Researcher: The target is a transposase from Pseudomonadota, or possibly one domain of it.

Its sequence: MIGIGPGTRVMVATRPVDFRKGPDALAALVSADYGGDAFSGVIYVFRAKRADRIKLIWWDGTGLCLMAKRLEQGGFKWPSIQDGVMRLSAAQLGALLEGLDWRRVHGGRRPQAPQIAG

The starting minibinder: DVHVDPEPDGFEVEAEDGEELKVSYDGSIRQRIGKNVRVTRLSDDRYRVTYRDRTYIYRVDRNTAVLISAN

Here is the predicted structure of the unmutated complex.
């Protein structure tokens, strides 16, 4: 499980990216295109043109981590495409990762620790 | 850089130069384009991916691919 908590910062890149990019290329994209820092501990979330694919990268203090997920059925519910990145709460990220409507999540509750990393 | 993309019956590894492997979860290679990407199954769900001088350890199942370490 990635260590998602209420203080975790999550940023979603709203424009699709070429998923042929590996971890180093995605980290470079964070700084080049969004003015962020892939080594800050912020979780950066990327979408593919295919609606059923998602990638996350983050720095865990010792290494650059990456998770790619494929939904078994359906597609992720993405925010509207806009410039830059959009912030989500940790609970909203949990809903997004399950393919649920994260916009209906309004804080207070903790997502189940959705968690395979480790 | 490589990317690893899970599928129901295996996963795809694609290198930045366009080389490609389609790998079954038992570790066997179903398709190969190029010679520089190699995959070795380490355990039930862990795979070593090498591309030129780089080595990546991934945990992969039908829904997720998680980078465990990279050199």
């Amino acid at each position: 499980m990635i260590g998602i908590g209420p203080g975790t910062r999550v940023m979603v890149a709203t424009r699709p990216v070429d998923f042929r990019k590996g971890p180093d290329a995605l980290a470079a994209l964070v700084s080049a295109d969004y003015g962020g820092d892939a080594f800050s501990g912020v979780i950066y979330v990327f979408r593919a043109k295919r609606a059923d694919r998602i990638k996350l990268i983050w720095w865990d203090g010792t290494g650059l981590c990456l998770m790619a997920k494929r939904l078994e059925q359906g597609g992720f519910k993405w925010p509207s495409i806009q410039d830059g990145v959009m912030r989500l709460s940790a609970a909203q990220l949990g809903a997004l990762l399950e393919g649920l409507d994260w916009r209906r999540v309004h804080g207070g509750r903790r997502p189940q620790a959705p968690q395979i990393a480790g | 850089d490589v990317h690893v993309d899970p599928e129901p019956d295996g996963f795809e590894v694609e290198a930045e130069d366009g080389e490609e492997l389609k790998v079954s979860y038992d570790g066997s290679i179903r398709q190969r384009i190029g010679k520089n990407v190699r995959v070795t199954r380490l355990s039930d769900d862990r795979y070593r991916v090498t591309y030129r001088d780089r080595t990546y350890i991934y945990r992969v199942d039908r829904n997720t691919a998680v980078l465990i370490s990279a050199n």

Where do they meet?

Modeller: The site includes the target's loop from Phe19 to Gly22, the helix beginning at Pro23, and strands carrying Arg53 and Leu66 to Arg70. All structures and binding changes here are computed, with no measurement to confirm them.

Researcher: The binder's Pro6 makes a backbone hydrogen bond to target Arg53. Is binding lost with p.Pro6Trp?

Modeller: No, a gain is predicted, making this the running best. Trp6 lies against target Arg53, Ala68, Lys69 and Arg70. Its broad ring probably outweighs the lost contacts, including binder Glu7's salt bridge to Arg53.

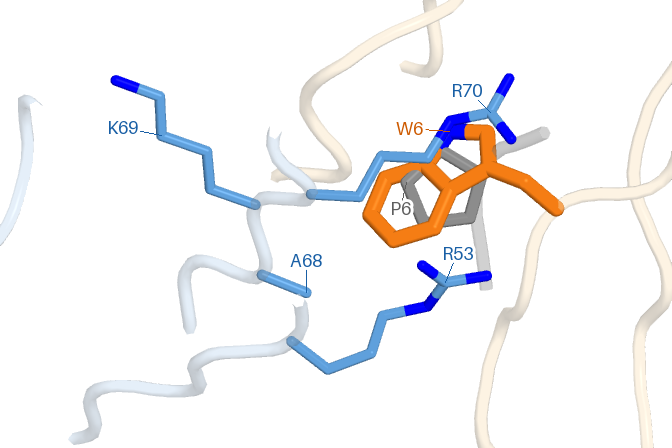
Replacement p.Pro6Trp, with the old side chain gray, the new one orange, and target Arg53, Ala68, Lys69 and Arg70 blue. Each close-up shows one of several predicted models, with close polar atoms joined by dashes; a bond that most other predictions lack is treated as absent in the text.

Researcher: Binder Arg62's backbone hydrogen-bonds to target Arg70. Does p.Arg62Trp favour or disfavour binding?

Modeller: It strongly disfavours predicted binding. The binder can't be placed reliably, so contacts offer no explanation.

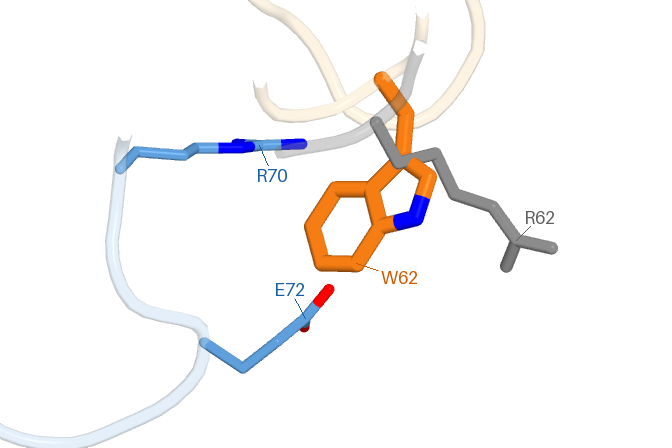
Replacement p.Arg62Trp, overlaid on the earlier pose, with target Arg70 and Glu72.

Researcher: Binder Trp6 covers target Arg53 and Ala68 to Arg70. Sort p.Trp6Tyr: stronger binder, weaker binder or no change?

Modeller: A much weaker binder is predicted, with no dependable placement. The smaller ring may cover that patch poorly.

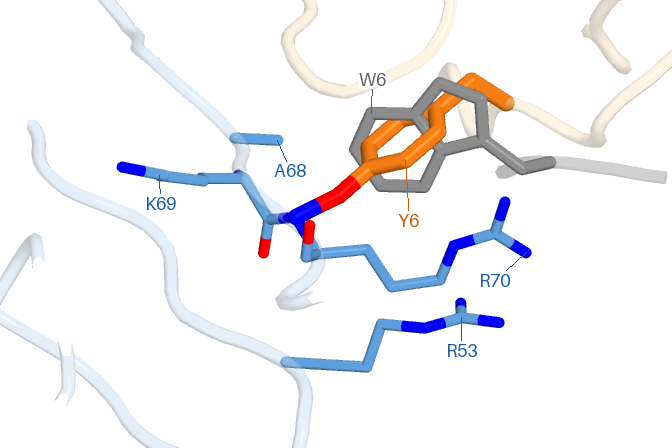
Replacement p.Trp6Tyr with target Arg53, Ala68, Lys69 and Arg70.

Researcher: Binder Glu14 rests against target Arg20. Does p.Glu14Phe raise, lower or preserve binding?

Modeller: It lowers predicted binding sharply. Phe14 finds no lasting target contact, so the ring apparently fails to take over from the glutamate.

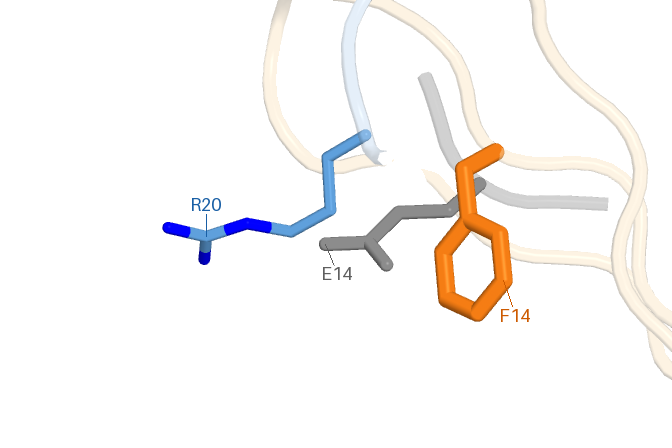
Replacement p.Glu14Phe with target Arg20.

Researcher: Binder His3, in the first strand, touches target Arg20 and hydrogen-bonds to its backbone. Is binding lost with p.His3Ser?

Modeller: No, a large gain is predicted, and this becomes the running best. Ser3 makes the same contacts, so they don't explain it. Perhaps a small hydroxyl supplies the bond with less crowding.

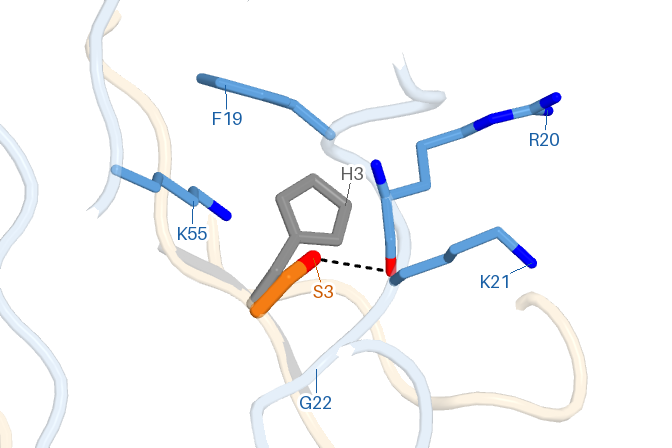
Replacement p.His3Ser with target Phe19 to Gly22 and Lys55.

Researcher: Binder Val66, in the last strand, leans on target Met67. Does p.Val66Ile favour or disfavour binding?

Modeller: Neither, by prediction, so valine stays. Ile66 also touches Met67, and its extra carbon seems to add little.

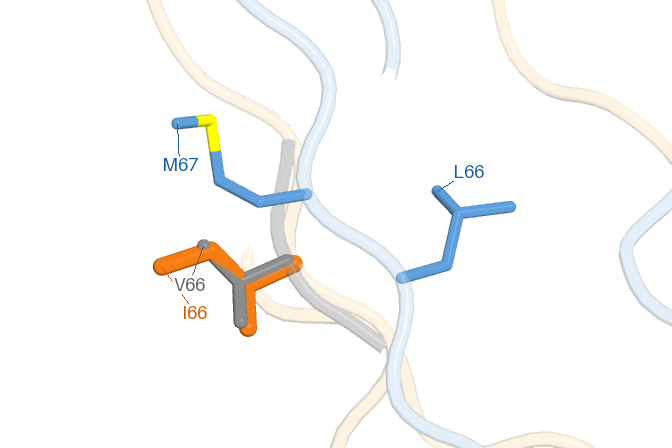
Replacement p.Val66Ile with target Leu66 and Met67.

Researcher: Binder Glu14 still touches target Arg20. With Ser3 now in the binder, is p.Glu14Phe stronger, weaker or unchanged?

Modeller: Predicted binding is about unchanged, so the running best stays. Phe14 now reaches Arg20, while binder Asp1 loses a hydrogen bond to target Gly22. The smaller residue at position 3 may leave room for the ring.

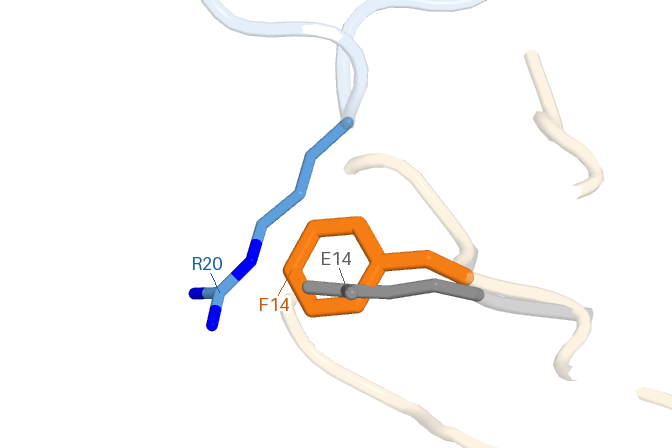
Replacement p.Glu14Phe beside target Arg20.

Researcher: Binder Trp6 covers target Arg53 and Ala68 to Arg70, and binder Glu14 meets target Arg20. Does p.Trp6Pro with p.Glu14Phe raise, lower or preserve binding?

Modeller: It raises predicted binding, and both enter the running best. Pro6 regains its backbone bond to Arg53, and Phe14 lies against Arg20. Binder Glu7 forms salt bridges with target Arg50 and Arg53, while binder Asp5 switches from Arg53 to target Lys55. Since Phe14 alone was neutral, proline appears to help in this setting, perhaps by positioning those acidic neighbours.

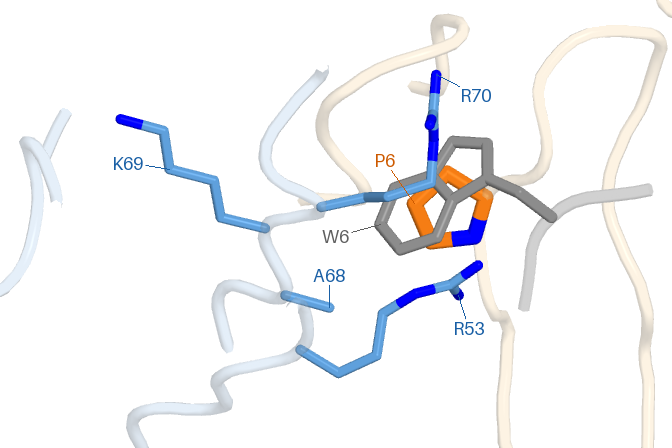
Replacement p.Trp6Pro with target Arg53, Ala68, Lys69 and Arg70.

Researcher: Binder Ser3 hydrogen-bonds to target Arg20's backbone, and binder Asn63 to target Glu72 and Arg70's backbone. Is binding lost with p.Ser3Val plus p.Asn63Trp?

Modeller: Yes, predicted binding declines steeply. Val3 touches target Arg20 and Lys21 but lacks the hydrogen bond. Trp63 keeps the backbone pairing and the Glu72 bond but loses the side-chain bond to Arg70. Binder Glu7 also releases target Arg50. Lost polar contacts may be responsible, though neither replacement is isolated.

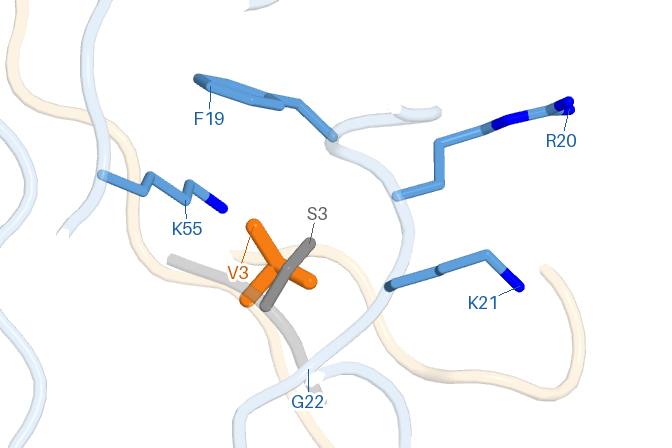
Replacement p.Ser3Val with target Phe19 to Gly22 and Lys55.

Researcher: Binder Asp1 touches target Gly22 and Asp24 and hydrogen-bonds to the backbone of Asp24 and Ala25. Binder Arg54 forms a salt bridge with that Asp24. Does p.Asp1Asn with p.Arg54Asn favour or disfavour binding?

Modeller: It heavily disfavours modelled binding. Asn1 still touches Gly22 and Asp24, but the hydrogen bonds vanish, and Asn54 makes no consistent contact. Either loss could matter.

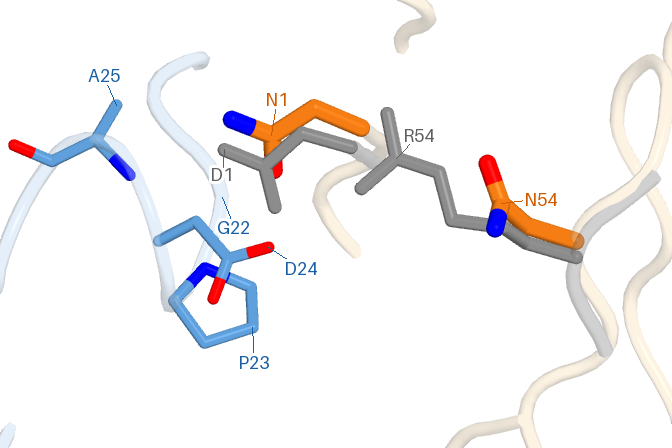
Replacements p.Asp1Asn and p.Arg54Asn with target Gly22 to Ala25.

Researcher: Binder Asp1 bonds to the start of that helix, and binder Ala65 pairs backbones with target Ala68. Where does p.Asp1Val plus p.Ala65Trp fall: stronger, weaker or no change?

Modeller: Far weaker, as computed. No trustworthy bound arrangement emerges, and this round can't separate the two replacements.

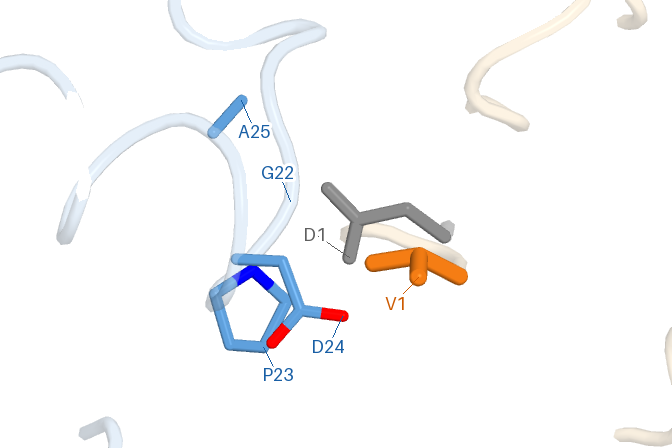
Replacement p.Asp1Val with target Gly22 to Ala25.

Researcher: Take binder Asp1 alone, with its bonds to target Asp24 and Ala25. Does p.Asp1Ser raise, lower or preserve binding?

Modeller: It greatly lowers expected binding. Ser1 merely touches Asp24, and binder Arg54's salt bridge disappears too. A carboxylate probably suits the free backbone NH groups at the helix's start, despite Asp24's like charge nearby.

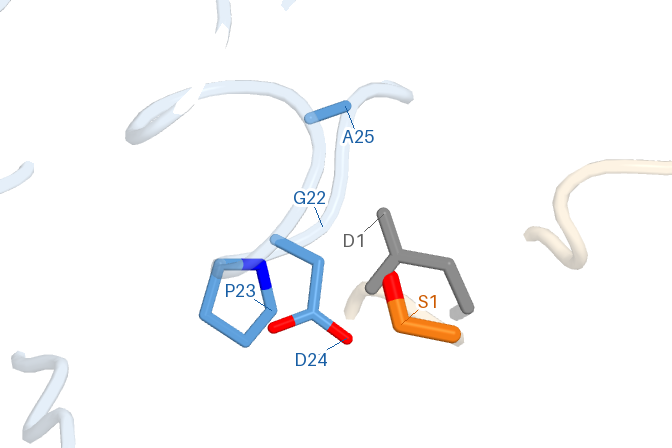
Replacement p.Asp1Ser with target Gly22 to Ala25.

Researcher: Binder Arg54 pairs its charge with target Asp24. Is binding lost with p.Arg54Lys?

Modeller: No, it's predicted to be preserved. Lys54 keeps the salt bridge, suggesting that either positive side chain serves. The running best retains arginine.

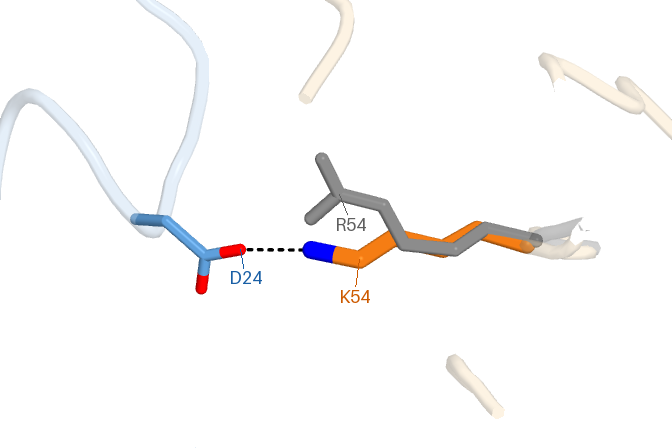
Replacement p.Arg54Lys with target Asp24.

Researcher: Back at binder Asp1, bonded to the backbone of target Asp24 and Ala25, does p.Asp1Tyr favour or disfavour binding?

Modeller: It strongly disfavours computed binding. Tyr1 lies against target Lys21, Gly22 and Ala25 without those hydrogen bonds. Bulk appears to be no substitute for capping the helix.

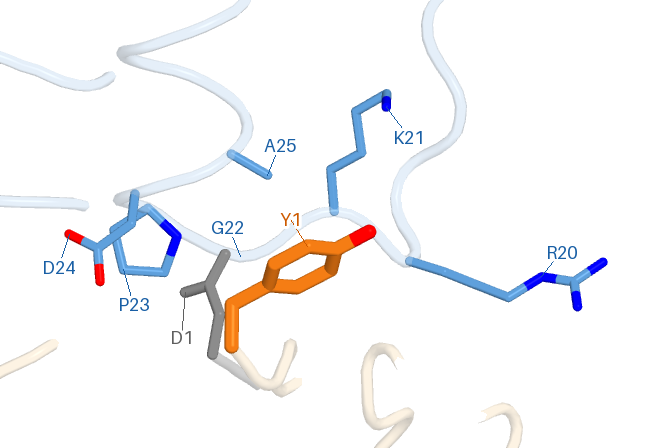
Replacement p.Asp1Tyr with target Arg20 to Ala25.

Researcher: Binder Gln31, in the fourth strand, has no persistent target contact. Is p.Gln31His stronger, weaker or unchanged?

Modeller: Essentially no change is predicted, and glutamine stays. His31 doesn't engage the target either, which probably explains it.

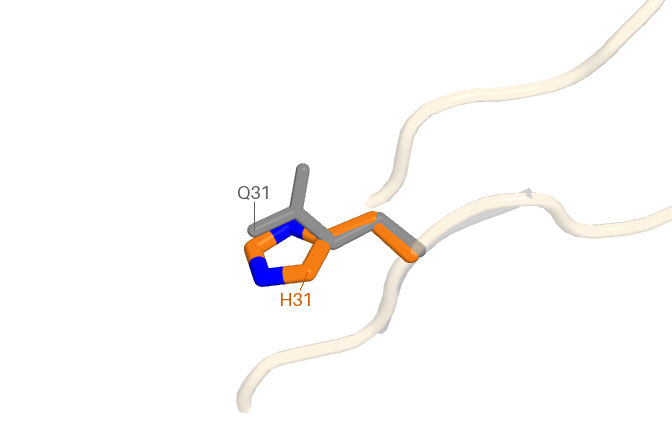
Replacement p.Gln31His, with no target residue near enough to draw.

Researcher: Binder Val2 only grazes target Gly22 and Pro23. Does p.Val2Thr raise, lower or preserve binding?

Modeller: It lowers predicted binding. Thr2 grazes the same residues, and binder Asp1 regains its Gly22 bond. However, binder Ser3 loses its packing against target Arg20, as does binder Leu67 against target Pro23 and Leu66. Valine may support those contacts indirectly.

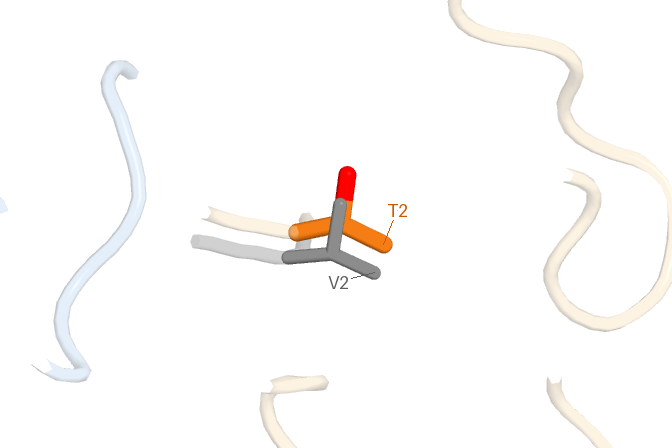
Replacement p.Val2Thr, with no target residue near enough to draw.

Researcher: Which design is best overall?

Modeller: The one from round eight, predicted to bind far better than the start, with a confidently modelled interface. It carries p.His3Ser and p.Glu14Phe, with position 6 back to proline.

Its sequence: DVSVDPEPDGFEVFAEDGEELKVSYDGSIRQRIGKNVRVTRLSDDRYRVTYRDRTYIYRVDRNTAVLISAN

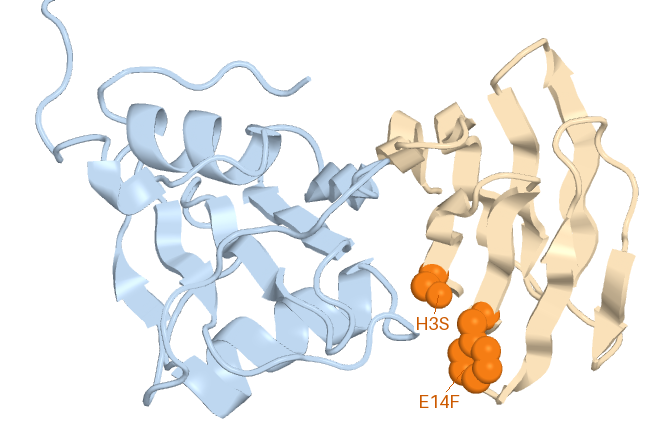
The final complex, with the target pale blue, the binder pale orange, and side chains differing from the start as orange spheres.

Researcher: What does this target want from a binder?

Modeller: The predictions favour aspartate at binder position 1 to cap the target's helix, serine at 3 to bond to target Arg20's backbone, and valine between them. Alongside Ser3 and Phe14, they favour Pro6, with binder Asp5 and Glu7 facing the target's positive Arg50, Arg53 and Lys55. Arginine or lysine at 54 complements target Asp24. Binder Asn63, Ala65 and Leu67 pair backbones with target Arg70, Ala68 and Leu66.

They argue against replacing Asp1, against threonine at 2, tyrosine at 6 or tryptophan at 62, and against combining Val3 with Trp63. Binder positions 6 and 14 need judging in context, since the predicted value of a ring at either changes with the rest of the design.